Scientist: The target is a YgiT-type zinc finger protein from an Anaerolineales bacterium: MKDERDICPTCGSEMTDKIIDYSDWNDGHLLVVRDVPVRECQAGGHRFFSARVARALERLFELDRQRKLEPIETMEVPVVKLELVA

The starting nanobody, numbered sequentially along its chain, is: QVQLVESGGGSVQAGGSLRLSCAASGNTSSILGMGWFRQAPGKEREGVAALIRMNRKTYYADSVKGRFTVSLDNAKNTVYLQMNSLKPEDTALYYCAATDYLAYDDPLSEAYYDYWGQGTQVTVSA

This is the structural model for those sequences.
């Protein structure tokens, strides 16, 4: 059984393995997950999670919502308001 | 194998509401995301709304934001599309779709969905 595809469904180019940091809003706060494997196409840069990776991320998000996730670090994130000038 | 069955389509006057349902069966544990697509006569099929299990996030086409809501009942493996403030432009055949290979972004692209229902017609009269 194959966990990943060799060809991008969007652009048809070949897929390669890449490791990224994935950040997303979860339950009102920002969660950053390091060392996430993705498949990325060479031509368009389209990225995909395998089912195994997607399920692992889902588990982390669930633990975080339950406040049961043990982070390896935390960070302070500045929040600013965009002010537009003419 | 995943099978998707849509229901809830029909005719309604502009300003009205409808709720579409999509029941999933078969290997439902493999589903990572579900979406709603629509195709009006003479037009290409377009993404309407999507829900991704991983982060529980919902995504909407600009034309339906604020009017349509997608939701998931995990216990029933059923995704819903609540359509409020319907317009004649919403008239289309609505399809439910599912994927077991999750795109990092752009969950409204039909290219990312492997499983499709038969469609349910929504007709909105002026």
């Amino acid at each position: 059984m194959k966990d990943e595809r060799d060809i991008c469904p969007t652009c048809g180019s070949e897929m390669t393995d890449k490791i990224i940091d994935y950040s997303d809003w979860n339950d009102g706060h920002l969660l950053v997950v390091r060392d996430v494997p993705v498949r990325e196409c060479q031509a368009g840069g389209h990225r995909f999670f395998s089912a195994r990776v997607a399920r692992a991320l889902e588990r982390l998000f669930e633990l975080d919502r339950q406040r049961k996730l043990e982070p390896i670090e935390t960070m302070e994130v500045p929040v600013v308001k965009l002010e537009l000038v003419a | 194998q995943v099978q998707l069955v849509e229901s809830g389509g029909g005719s309604v006057q502009a300003g009205g509401s409808l709720r579409l349902s999509c029941a999933a069966s078969g290997n439902t544990s493999s589903i990572l995301g579900m979406g709603w697509f629509r195709q009006a006569p003479g037009k290409e099929r377009e993404g309407v709304a999507a829900l991704i299990r991983m982060n529980r996030k919902t995504y909407y086409a600009d034309s339906v934001k604020g009017r349509f809501t997608v939701s998931l009942d995990n216990a029933k493996n059923t995704v819903y599309l609540q359509m409020n403030s319907l317009k004649p432009e919403d008239t289309a055949l609505y399809y439910c779709a599912a994927t077991d290979y999750l795109a990092y972004d752009d969950p409204l692209s039909e290219a990312y969905y492997d499983y499709w229902g038969q469609g349910t017609q929504v007709t909105v009269s002026a």

Colleague: All structures and binding effects discussed here are computed predictions, not measurements.

Scientist: The first step is L32V+A103Y+Y112E. Binder Leu32 touches target Ala51 and Ala54, and binder Ala103 meets target Phe48. Binder Tyr112 covers target Pro9, Thr10 and Phe48, hydrogen-bonding to the threonine. What happens?

Colleague: Predicted binding is reduced, so the starting design remains the current lead. The variant cannot be placed reliably, which leaves its contacts unknown. Crowding around target Phe48 is one possible cause.

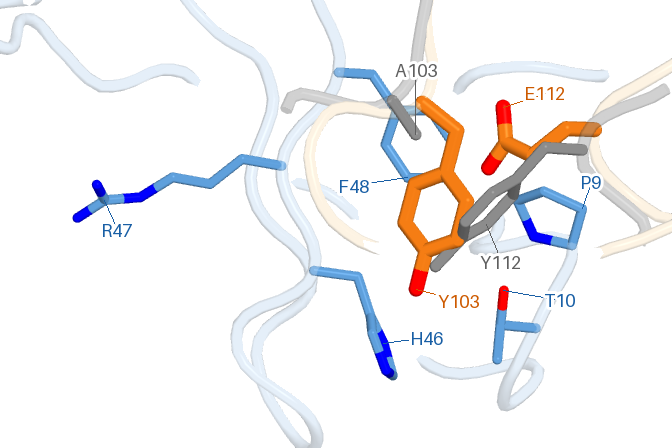
Y112E and A103Y near target Pro9, Thr10 and Phe48, with old side chains gray, new ones orange and target residues blue. Here and below, any dashes link polar atoms that lie close in one sampled model; the discussion ignores those that don't recur across predictions.

Scientist: What about K57I+L102I+A103P? Binder Lys57 forms a salt bridge with target Asp24. Binder Leu102 lies against target Phe49 and hydrogen-bonds to it, backbone to backbone, while binder Ala103 touches target Phe48.

Colleague: That is predicted to be strongly deleterious, and the binding geometry is uncertain. Isoleucine cannot form the salt bridge, and proline may distort the CDR3 stretch that pairs with the target's strand.

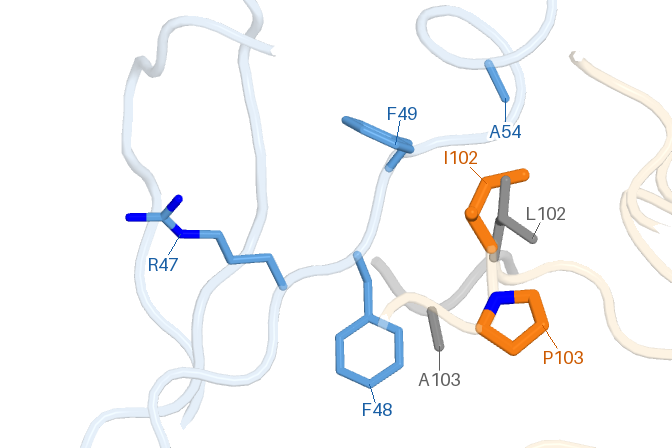
L102I and A103P beside target Arg47, Phe48 and Phe49.

Scientist: Next is Y101L+L102F+D114E. Binder Tyr101 rests against target Arg5, Phe48 and Ser50, binder Leu102 pairs with target Phe49, and binder Asp114 makes a salt bridge to target Arg5.

Colleague: Predicted affinity is lower, and no dependable structure emerges. Phenylalanine might be too bulky beside the strand, but its effect cannot be separated from the others.

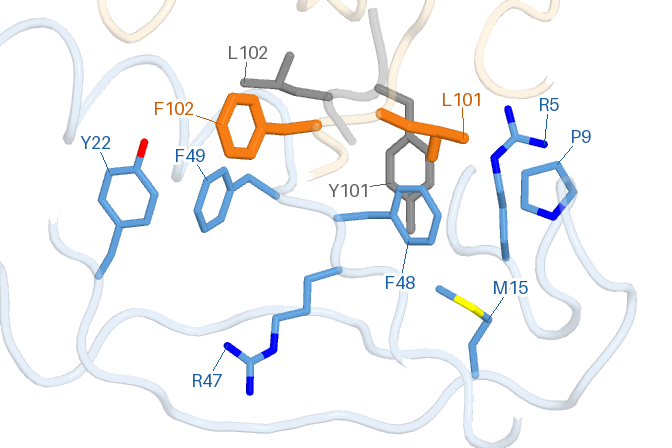
Y101L and L102F with target Arg5, Phe48 and Phe49.

Scientist: And A103Y+Y104N+A111M? Binder Ala103 and Ala111 touch target Phe48 and Pro9, respectively. Binder Tyr104 contacts target Ile20, Tyr22, Arg47 and Phe49, with a backbone hydrogen bond to the arginine.

Colleague: This variant is inferior by the score, and its placement is unresolved. Asparagine plausibly suits the largely hydrophobic patch poorly, and the two enlarged side chains may not fit.

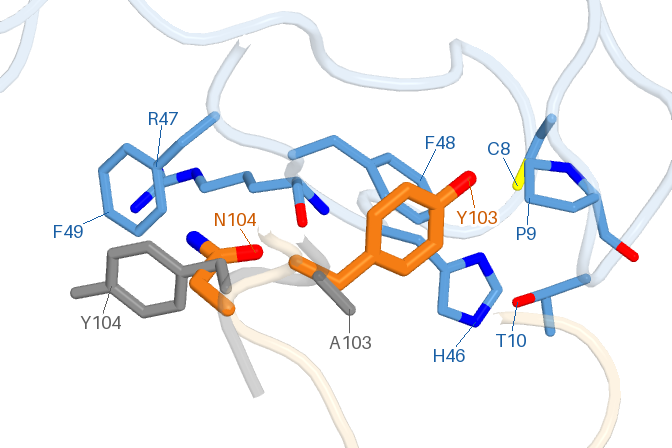
Y104N and A103Y, overlaid on the earlier design's pose, near target Arg47, Phe48 and Phe49.

Scientist: How does R56T+D105E fare? Binder Arg56 lies against target Arg65, putting two positive charges together, and binder Asp105 only grazes target Arg47.

Colleague: The pair is predicted to be harmful. Removing a repulsion sounds useful, and without a trustworthy model of the complex, contacts cannot explain the loss.

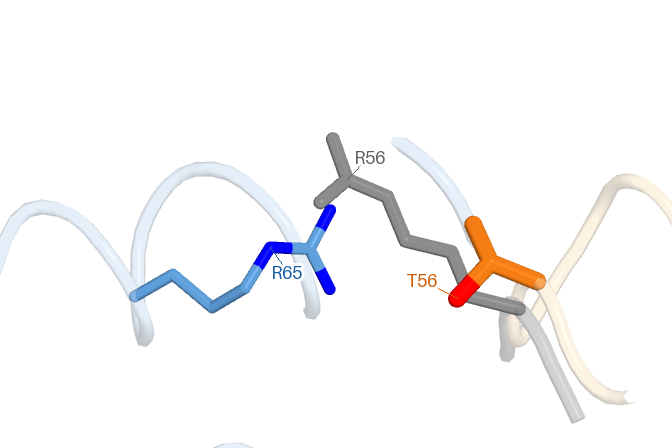
R56T next to target Arg65.

Scientist: Then comes S29D+Y101D. Binder Ser29 makes a backbone hydrogen bond to target Arg55, and binder Tyr101 sits against target Arg5, Phe48 and Ser50.

Colleague: Predicted binding is reduced. The new arrangement is unclear, though a short, charged aspartate would probably cover target Phe48 less well than a longer side chain.

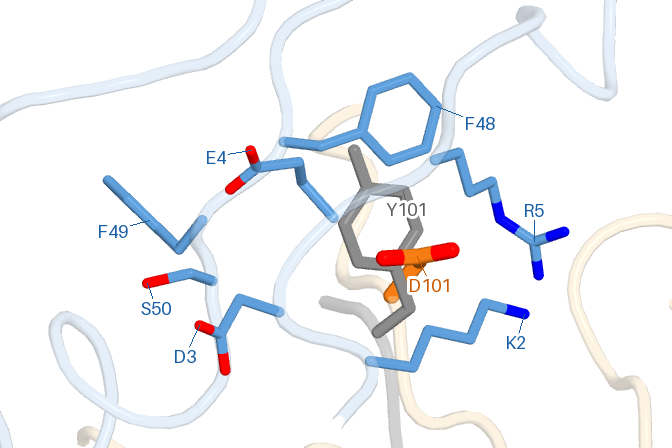
Y101D among target Arg5, Phe48 and Ser50.

Scientist: What of S30G+M54V+Y104E? Binder Ser30 brushes target Arg55, and binder Met54 reaches target Tyr22, Phe49 and Leu57. Binder Tyr104 covers the adjoining patch around target Ile20 and Phe49.

Colleague: These edits are predicted to be deleterious, with no reliable contacts to inspect. Valine may be too short for its site, and glutamate would bring charge onto a largely nonpolar surface.

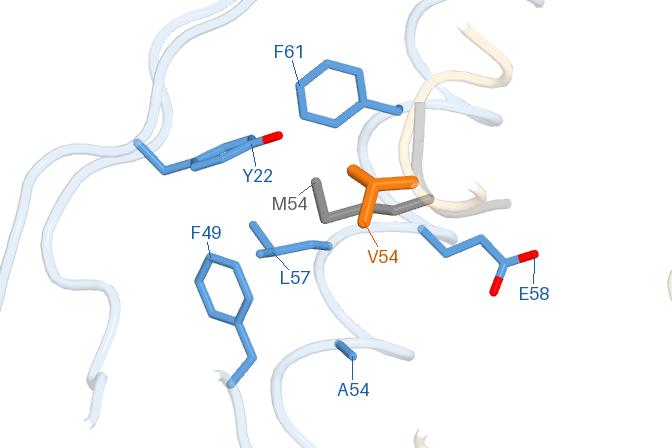
M54V facing target Tyr22, Phe49 and Leu57.

Scientist: Y101S+L102F+A103N changes consecutive binder residues that run along target Phe48, Phe49 and Ser50. What follows?

Colleague: Predicted affinity is lower, and the docking is doubtful. Serine and asparagine may offer the target's aromatic rings too little nonpolar surface, while phenylalanine could crowd the strand.

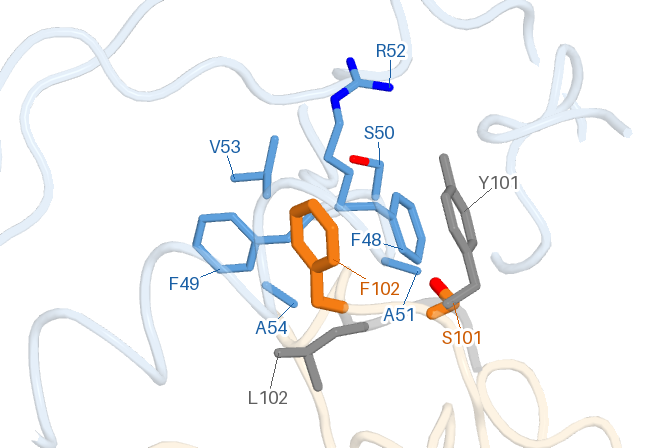
L102F and Y101S, overlaid on the earlier design's pose, beside target Phe48, Phe49 and Ser50.

Scientist: And R56G+Y101W? Binder Arg56 neighbors target Arg65, while binder Tyr101 leans on target Arg5, Phe48 and Ser50.

Colleague: By the score it is inferior, so the starting design is still the current lead. No convincing pose shows why. Glycine might loosen CDR2, or tryptophan might fit awkwardly.

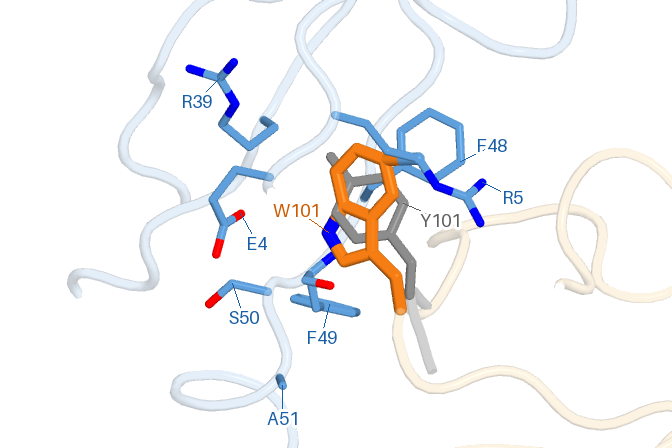
Y101W near target Arg5, Arg39 and Phe48.

Scientist: Next is Y104L+Y112N. Binder Tyr104 contacts target Ile20, Tyr22, Arg47 and Phe49, and binder Tyr112 contacts target Pro9, Thr10 and Phe48.

Colleague: Predicted binding is improved, and both edits enter the current lead. Binder Leu104 keeps the backbone bond to target Arg47 and nestles against that residue, Phe48 and Phe49. Binder Asn112 retains a hydrogen bond to target Thr10, and binder Met54 gains contact with target Ala54. The smaller side chains may let CDR3 settle more comfortably while position 104 stays hydrophobic.

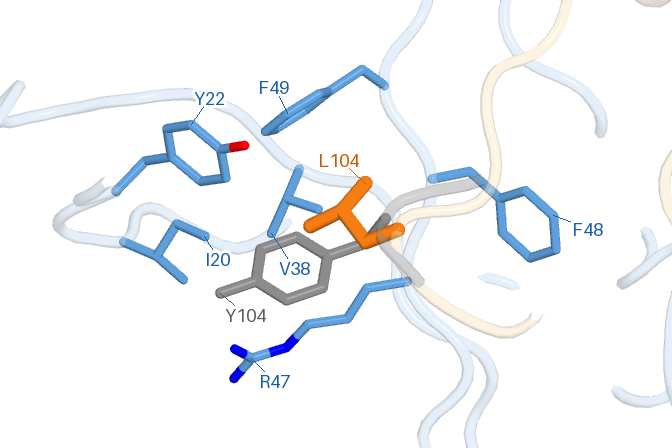
Y104L with target Ile20, Tyr22, Arg47 and Phe49.

Scientist: What about S30D+M54F+L102V? Binder Ser30 skims target Ala51 and Arg55. Binder Met54 touches target Tyr22, Phe49, Ala54 and Leu57, and binder Leu102 pairs with target Phe49.

Colleague: Predicted affinity is much higher, and all three are carried forward. Binder Asp30 forms a salt bridge with target Arg55. Binder Phe54 meets target Tyr22, Phe49 and Leu57 and extends to Glu58 and Phe61. Binder Val102 keeps only its backbone bond, while binder Asp100 gains one to target Ala51. Charge pairing and a better-filled aromatic pocket probably contribute, though no edit is isolated.

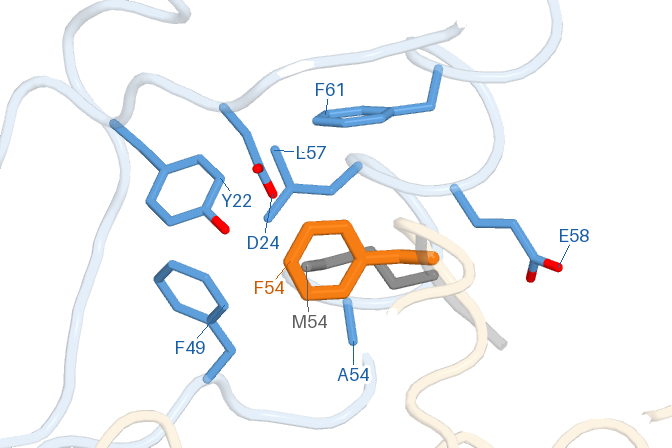
M54F among target Tyr22, Phe49, Leu57 and Phe61.

Scientist: Then S29G+F54H+R56M. Binder Ser29 now just brushes target Arg55, and binder Phe54 occupies that pocket. Binder Arg56, still beside target Arg65, has a salt bridge to target Glu62.

Colleague: The combination is predicted to be very harmful and is dropped. Its geometry is uncertain, but histidine is probably too polar for the pocket, and methionine cannot keep the salt bridge.

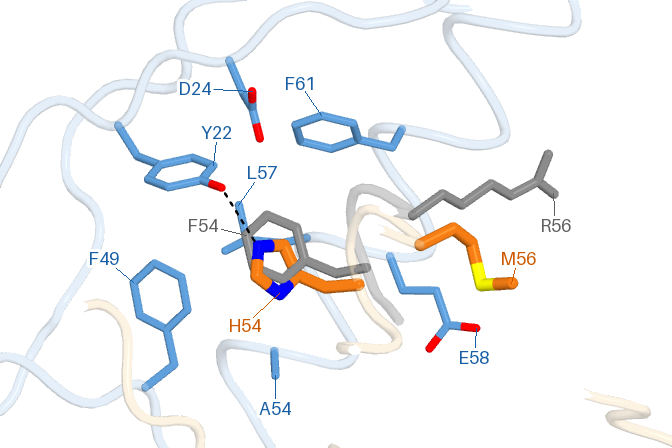
F54H and R56M with target Tyr22, Phe49, Leu57 and Phe61.

Scientist: How about R53P+Y101R? Binder Arg53 lies along target Glu58 in a salt bridge. Binder Tyr101 now touches target Arg5, Pro9, Arg39, Phe48 and Ser50.

Colleague: Predicted binding is sharply reduced, so the current lead stands. Binder Pro53 hardly reaches target Glu58, and binder Asp100 loses its backbone bond to target Ala51. Binder Arg101 contacts target Pro9, Phe48 and the like-charged Arg5. The lost bonds are plausible causes, although this step cannot apportion blame between the edits.

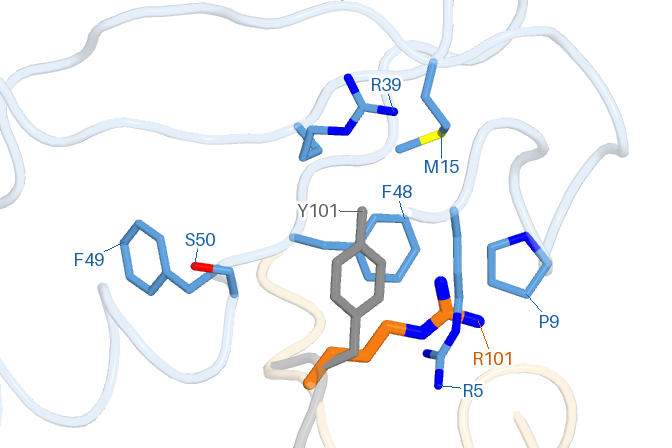
Y101R beside target Arg5, Pro9 and Phe48.

Scientist: Next is N55L+D100S+L104M. Binder Asn55 hydrogen-bonds to target Asp24 and touches Phe61. Binder Asp100, near target Asp3, bonds with target Arg5 and Ala51. Binder Leu104 rests on target Arg47 and Phe49.

Colleague: This is far inferior by the score, and nothing is kept. Binder Met104 preserves the leucine's contacts, but binder Ser100 loses both bonds. Binder Leu55 shifts to target Phe49, Ala54 and Leu57, and binder Arg53 parts from target Glu58. Losing polar anchors seems to let the loops slip.

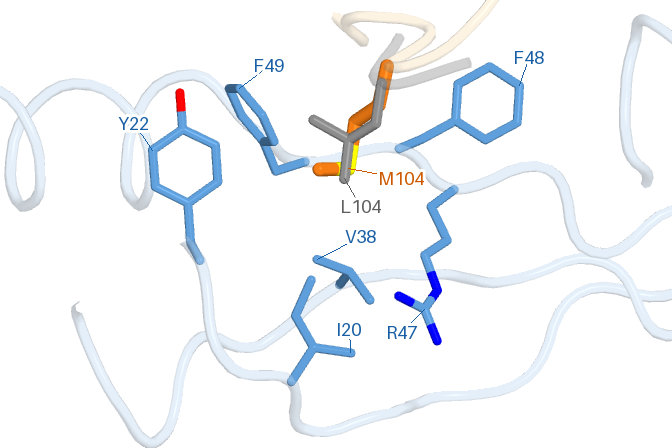
L104M near target Tyr22, Arg47 and Phe49.

Scientist: And L32V+Y101R? Binder Leu32 contacts target Ala51, Ala54 and Arg55, while binder Tyr101 spans target Arg5, Pro9, Arg39, Phe48 and Ser50.

Colleague: The pair is predicted to be beneficial and joins the current lead. Binder Val32 still touches both alanines, and binder Arg101 lies against target Arg5, Pro9 and Phe48 despite the like charge. Binder Val102 gains packing against target Phe49, while binder Asp105 trades its salt bridge with target Arg47 for contact with His46. These mixed changes do not clearly explain the gain. They do suggest that R53P was the main liability when it accompanied Y101R.

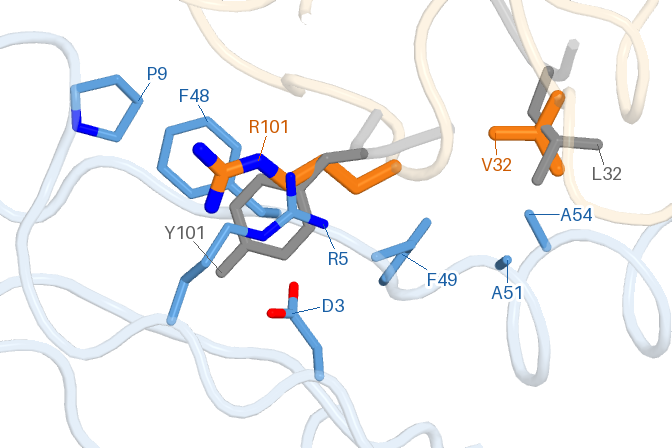
Y101R and L32V with target Arg5, Phe48, Ala51 and Ala54.

Scientist: What does R101Y+A103S do? Binder Arg101 touches target Arg5, Pro9 and Phe48, and binder Ala103 also meets that phenylalanine.

Colleague: Predicted affinity is much lower, so neither edit stays. Binder Tyr101 contacts target Arg5, Arg39 and Phe48 through Ser50, and binder Ser103 adds a hydrogen bond to the backbone of target Arg47. However, binder Phe54 loses target Phe61, and binder Asn55 loses its bond to target Asp24. Local gains in CDR3 may come at the expense of CDR2.

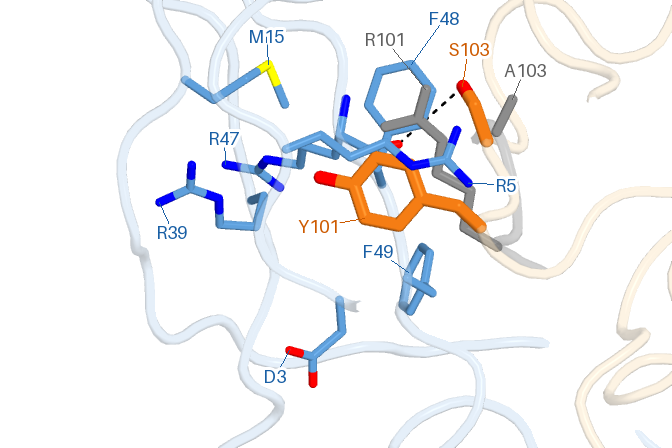
R101Y and A103S near target Arg5, Arg47 and Phe48.

Scientist: Which design is best overall?

Colleague: The current lead, carrying S30D+L32V+M54F+Y101R+L102V+Y104L+Y112N. Its predicted binding is greatly improved over the start, and its interface is modelled with confidence: QVQLVESGGGSVQAGGSLRLSCAASGNTSDIVGMGWFRQAPGKEREGVAALIRFNRKTYYADSVKGRFTVSLDNAKNTVYLQMNSLKPEDTALYYCAATDRVALDDPLSEANYDYWGQGTQVTVSA

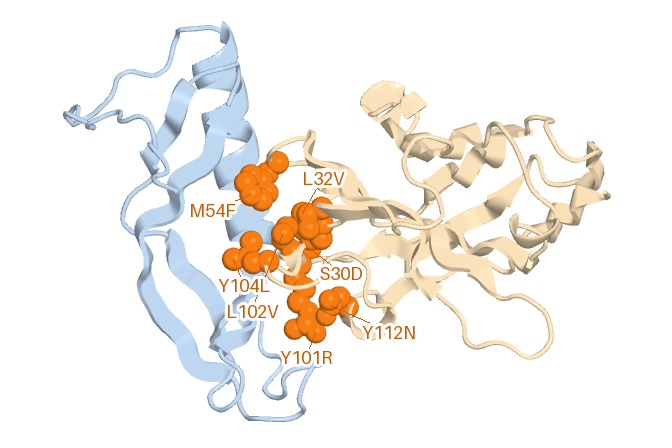
The whole final complex, with the target pale blue, the binder pale orange and side chains that differ from the start as orange spheres.

Scientist: So what does this target want from a binder?

Colleague: The predictions favor a CDR3 whose backbone at positions 100, 102 and 104 pairs with target Ala51, Phe49 and Arg47. Compact nonpolar side chains suit binder positions 102 to 104, as valine suits position 32 against the target's helix. Binder position 101 appears to need enough length to cover target Phe48, and position 54 favors phenylalanine among target Tyr22, Phe49, Leu57 and Phe61.

Around that core, they favor complementary polar partners: binder Asp30 for target Arg55, binder Arg53 and Arg56 for target Glu58 and Glu62, binder Asn55 and Lys57 for target Asp24, and binder Asp100 and Asp114 for target Arg5.

They disfavor removing those anchors, as well as proline at binder position 53 or 103, aromatic bulk at 102 or 103, histidine at 54, and asparagine or glutamate at 104. Because every step combines edits, each of these single-position preferences remains an inference.